# A minibinder against an alphaproteobacterial transcriptional regulator

The target, a transcriptional regulatory protein from Alphaproteobacteria or one domain of it: MPNQTRSIESSFAALSDPTRLAVIARLCAGPATVSDLARPFDMALPSFTQHLGVLEKAGLITSRRKGRARHVSLNSEALRAAEDWLAHARREWEARFDRFEAHLARTQQENEDD

The starting minibinder, 91 residues long: MSELERAMRIANEIMEIYFGILEELLRKLQKGEEVSEEILDEVEREFEEGFEEMQELSKKLPPAVARLYMSQFKRAFRIFRRLKRIFRRLR

Predicted structure:
Amino acid sequence: MPNQTRSIESSFAALSDPTRLAVIARLCAGPATVSDLARPFDMALPSFTQHLGVLEKAGLITSRRKGRARHVSLNSEALRAAEDWLAHARREWEARFDRFEAHLARTQQENEDD
Amino acid sequence: MSELERAMRIANEIMEIYFGILEELLRKLQKGEEVSEEILDEVEREFEEGFEEMQELSKKLPPAVARLYMSQFKRAFRIFRRLKRIFRRLR
């Protein structure tokens, strides 16, 4: 079973940290090396690399070695899946409430006409 | 199941419970049934407790998901307050 370790829940868990959100935001502008990504953060490189591990395990980023550097890229498809889940959940509840309020409005009008 | 997965499922289950309460009240209104002031007050207390429960759960949710469920619960609560006013006018 391909991609068994990736789920919407794991994607959202991986995104629930300010450091990891900032990394994702930076990668939206394009690939970067691990060193480039780590530079804005005041933490030891092993600690930063653990954050990348969480993102990679969730399938939100990929990396490859090129020479002496490790290059990191955003997995746009995985990120889009999380966005789509959120949009779908919102639409489903909004539609249910819209239908409910339409029924309520009809009921009120009928009562007033009587 | 991770703690996050459980929190997301519970948030949706809370929404289902409270939406169900609204559906029951709408059904009563459509049948011309009265709902006592005591029952309306009790249901309001249930919504207040549910709101607090959702707020606590939101601490375990990603911000975007938390905003979704908090927004939806608030909408449910606003609809309940509208129903409460309707039933009070019918008394």

The site followed a long target helix bearing W93, F97, F100 and L104, bordered by charged R96, D98 and E101. Binder helices 1 and 3 lay along it, while the start of helix 1 and the loop before helix 3 met a patch around target F12. All structures and binding outcomes here were computed, not measured.

Each candidate was made from the template, the best design up to that point, and compared with it.

## Along the target's long helix

The first candidate, S71→T + I86→M, scored level with the template. Neither side chain at binder position 71 kept steady contact with the target, and methionine at 86 rested against target L104 and Q108 as isoleucine had.

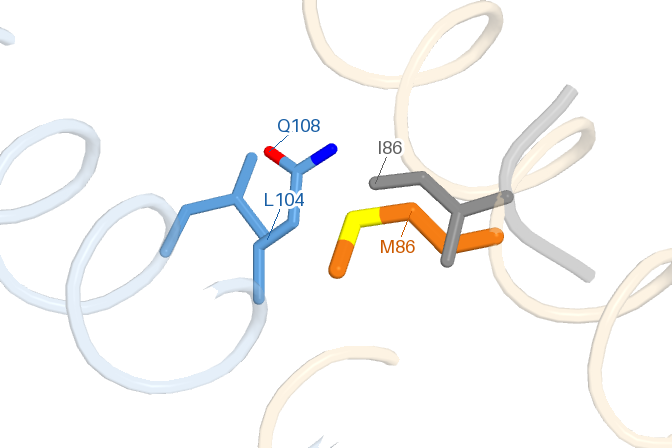
Binder I86→M beside target L104 and Q108, with the old side chain gray, the new one orange and target residues blue. These views use one predicted model apiece and draw its polar contacts as dashes; the discussion ignores those that don't recur across predictions.

F19→D + P62→K was predicted to bind more weakly. Binder F19 had spanned target W93, R96, F97 and F100; aspartate kept W93 and formed a salt bridge with R96 but reached neither phenylalanine. The lysine added contacts with target L15 and S16. Lost aromatic packing was the likelier cause, although the substitutions were not separated.

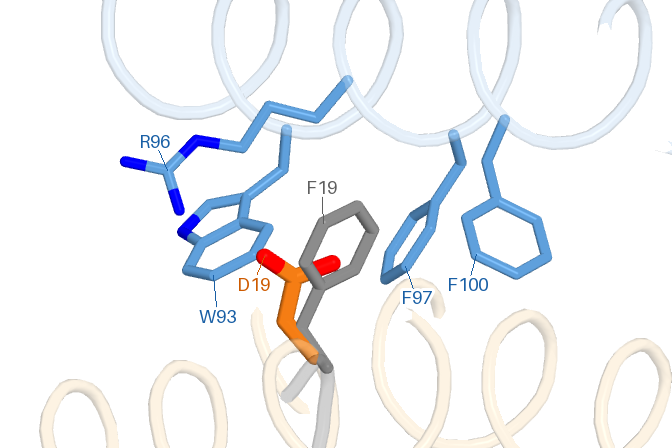
Binder F19→D among target W93, R96, F97 and F100.

L68→F + Q72→P scored below the template. Phenylalanine retained the leucine's partners, target L86, A89 and R90, whereas proline kept target W93 and lost F97. Proline lacks a backbone amide hydrogen and may have strained the interior of helix 3, though the bulkier ring could also have contributed.

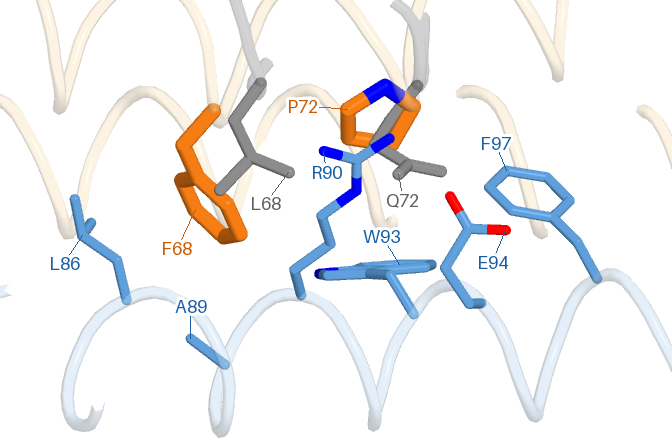
Binder L68→F + Q72→P facing target L86, A89, R90, W93 and F97.

With P62→A + R82→Q, predicted binding was essentially unchanged. Alanine still touched target F12. Glutamine stayed against target L104 but gave up the arginine's salt bridge to E101 and hydrogen bond to Q108, suggesting that these polar links were dispensable.

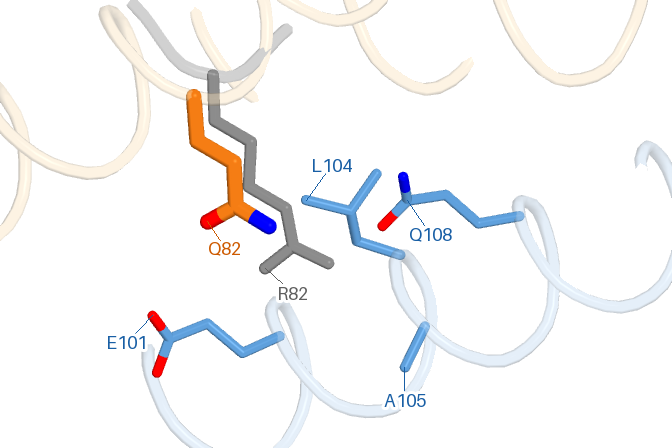
Binder R82→Q near target E101, L104 and Q108.

The candidate I79→R + I86→L scored below the template. Binder I79 had nestled against target F97, F100 and E101. Arginine lost F97 and paired with E101, whose bridge to binder R82 disappeared; the new leucine touched target Q108 but not L104. A charge at 79 probably suited its aromatic surroundings poorly, even with an acidic partner available.

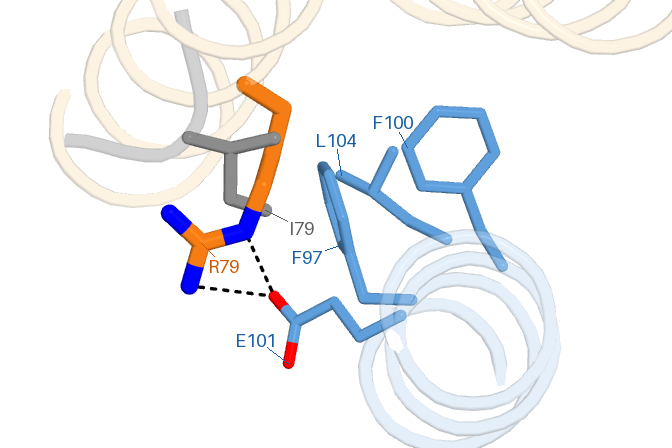
Binder I79→R with target F97, F100, E101 and L104.

G50→A + R82→Q came out about even. Binder position 50, in helix 2, had no lasting target contact before or after. This time the glutamine kept the hydrogen bond to target Q108, while the bridge to E101 was again lost without evident cost. The starting design remained the template.

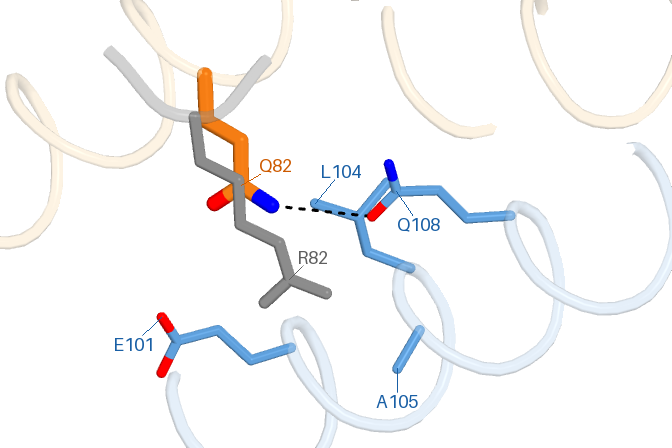
Binder R82→Q alongside target E101, L104, A105 and Q108.

## The ends of the interface and its charged border

L4→P + Q72→A was predicted to bind more tightly and became the template. Binder position 4 shifted from target F12 and A13 to A13 and S16, and binder P62 also reached S16. Alanine only grazed target F97, where glutamine had lain against both W93 and F97. Proline is usually tolerated in a helix's first turn, and alanine favors a helical backbone, but the contacts did not clearly explain the gain or assign it to either substitution.

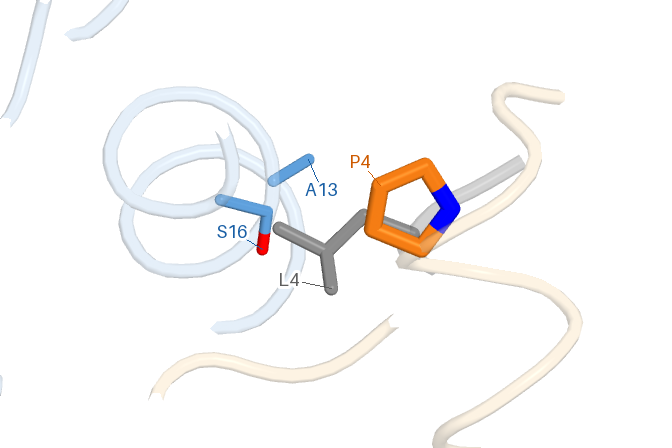
Binder L4→P beside target A13 and S16, with the old binder superimposed on the new pose.

Against this template, R82→I + I86→M made no appreciable difference. Isoleucine kept target L104 without the arginine's hydrogen bond to Q108, and methionine added target T107 to the existing L104 and Q108 contacts. Extra nonpolar reach at this end seemed to offer little.

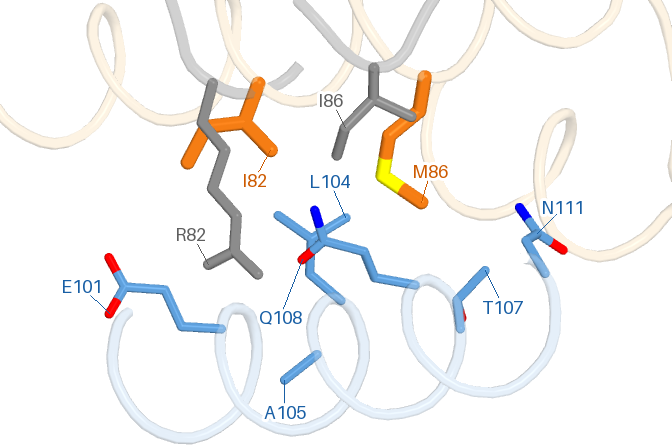
Binder R82→I + I86→M near target L104, T107 and Q108.

Weaker binding was predicted for E5→Y + R75→K. Tyrosine hydrogen-bonded to target E9 but lost the glutamate's contact with S10. Binder R75 had leaned on target F97 while bridging to both D98 and E101; lysine kept F97 and E101 but missed D98. Arginine's broad guanidinium group may have been better at joining the two acids, though either substitution could have caused the decline.

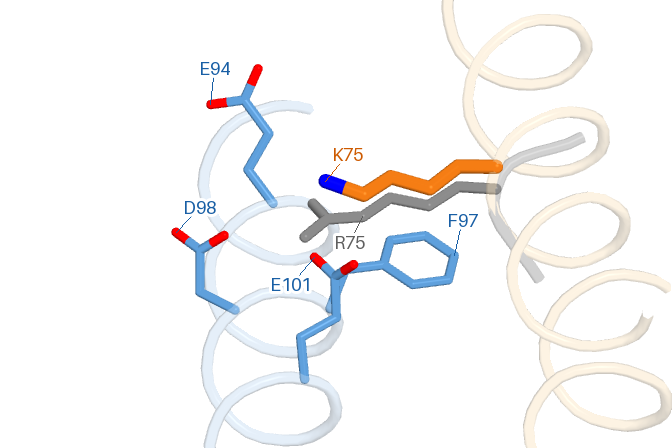
Binder R75→K facing target E94, F97, D98 and E101.

E16→W + R75→S scored far below the template. The binder could not be placed reliably, so its new contacts were unknown. In the template, binder E16 had paired with target R96, and binder R75 with target D98 and E101. Removing both charges plausibly cost the pairings that aligned the helices around the aromatic strip.

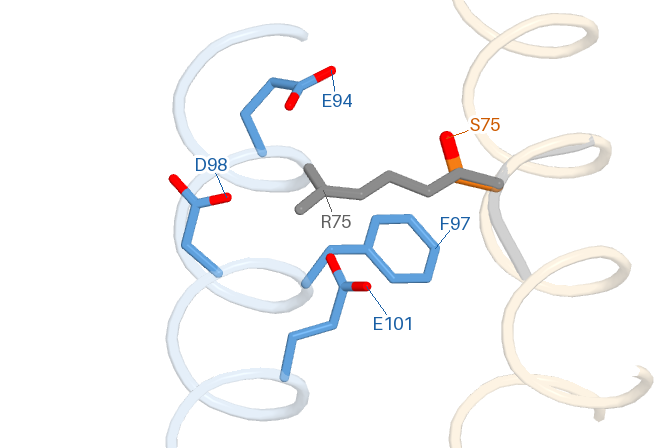
Binder R75→S, superimposed on the earlier pose, with target E94, F97, D98 and E101.

R82→N + L83→D scored on a par with the template. Asparagine made no persistent target contact, and aspartate kept target L104 while losing the leucine's contact with F100. Binder L26 and F87 gained contacts with target H103 and L104, respectively, which may have compensated.

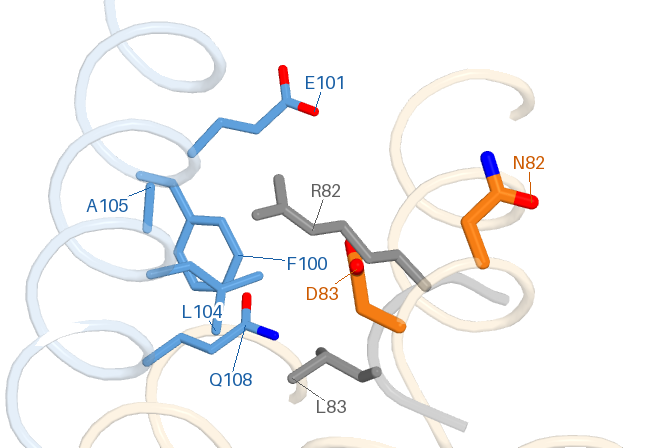
Binder R82→N + L83→D beside target F100, E101, L104 and Q108.

## The aromatic strip and the N-terminal patch

F19→Q + I79→R was predicted to bind far more weakly, and no dependable pose emerged. The original side chains had converged on target F97 and F100 from different binder helices. Making both polar probably dismantled the nonpolar center, consistent with the earlier declines when either position carried a charge.

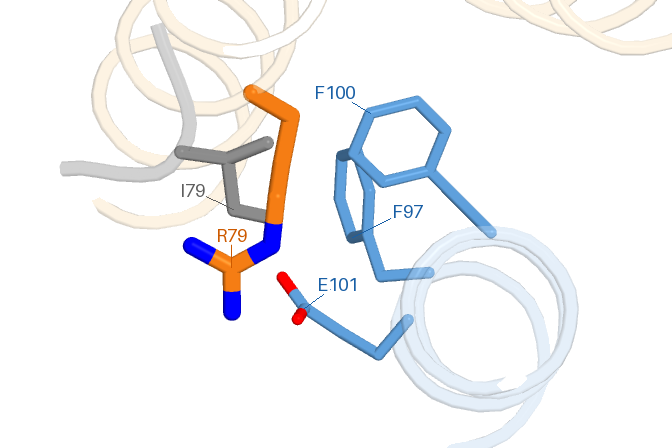
Binder I79→R with target F97, F100 and E101.

For N12→F + R82→N, the prediction hardly moved. The new phenylalanine settled against target W93, which binder N12 had only brushed, but binder E16 lost its own contact with that ring. Position 82 largely withdrew from target L104 and Q108. One W93 contact may simply have replaced another.

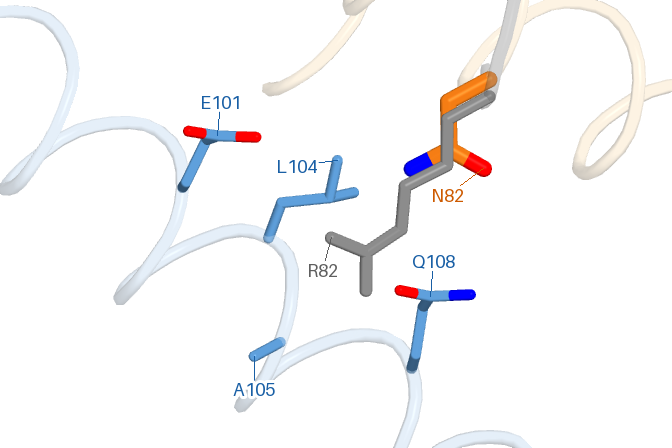
Binder R82→N near target E101, L104 and Q108.

E5→L + M8→Y scored below the template. Leucine kept target E9 but lost S10. Binder M8 had fitted among target E9, F12 and W85, whereas tyrosine merely skimmed E9. A flexible methionine may have suited that junction better than a rigid ring, although both candidates lacking binder E5 had declined, leaving the cause divided.

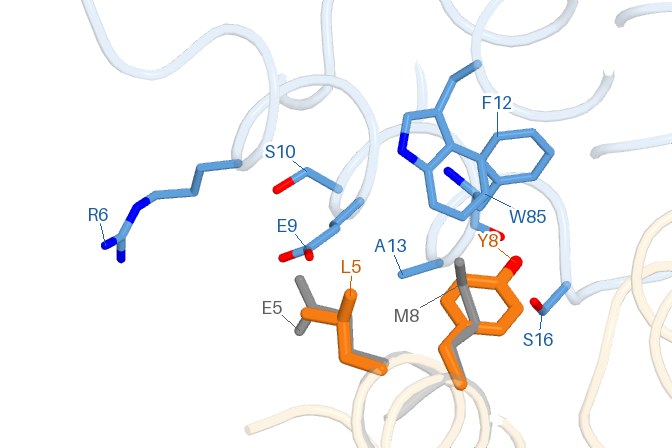
Binder E5→L + M8→Y among target E9, S10, F12 and W85.

P62→A + I79→L scored above the template and replaced it. Alanine kept target F12 and L15 but released S16, and leucine met the same target F97, F100 and E101 as isoleucine. Elsewhere, binder R9 reached target E9, and binder P63 reached target L21. Leucine's shape and greater helix preference may have helped. P62→A had appeared in a neutral candidate, but with another partner and template, so neither substitution could take sole credit.

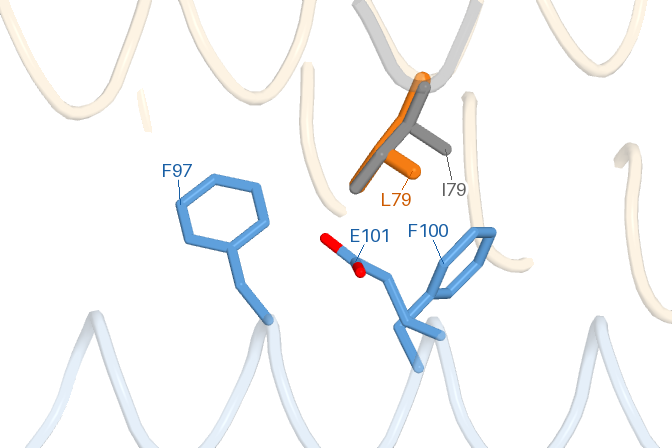
Binder I79→L against target F97, F100 and E101.

## Around target R96 and Q108

E16→Q + F19→W roughly matched the new template. Glutamine stayed on target W93 and exchanged the salt bridge with R96 for a hydrogen bond. Tryptophan covered target W93, R96, F97 and F100 just as phenylalanine had, suggesting that either aromatic side chain could serve.

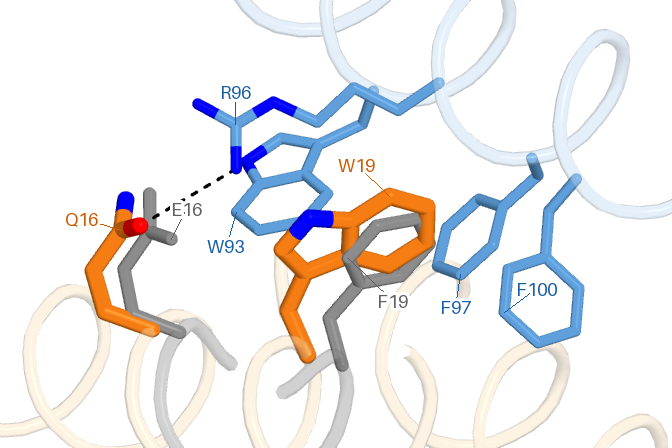
Binder E16→Q + F19→W among target W93, R96, F97 and F100.

E16→D + R82→K left predicted binding about the same. The shorter acid retained the bridge to target R96 but no longer touched W93. Lysine rested on target L104 without bonding to Q108. Neither lost contact appeared essential, and the template was retained.

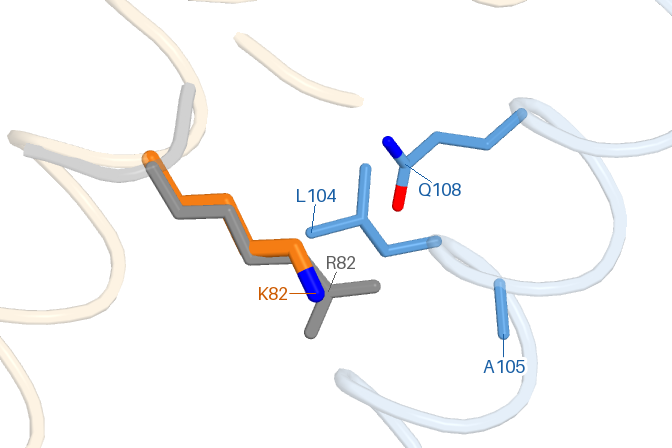
Binder R82→K beside target L104, A105 and Q108.

## The whole interface

The best design carried L4→P + P62→A + Q72→A + I79→L and was predicted to bind far more tightly than the start, with a confidently modelled interface.

Its sequence was: MSEPERAMRIANEIMEIYFGILEELLRKLQKGEEVSEEILDEVEREFEEGFEEMQELSKKLAPAVARLYMSAFKRAFRLFRRLKRIFRRLR

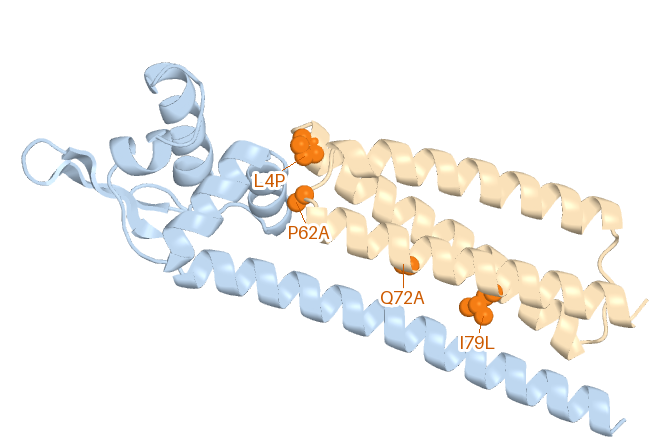
The final complex, with the target pale blue, the binder pale orange and side chains differing from the start as orange spheres.

The predictions favored a nonpolar center over target W93, F97 and F100, with an aromatic side chain at binder position 19 and an aliphatic one, leucine in the best design, at 79. Around it they favored arginine at binder 75, spanning target D98 and E101, and an acid or glutamine at binder 16, facing target R96. At the N-terminal patch, the preferred binder kept E5 and M8 and carried P4 and A62, with A72 further along helix 3. Because substitutions came in pairs, these individual preferences remained inferences.

Binder positions 82, 83 and 86 tolerated change, 82 especially. The predictions argued against polar or charged side chains at 19 and 79, proline within helix 3, replacing E5 and M8 with bulky residues, and stripping both charged borders at once.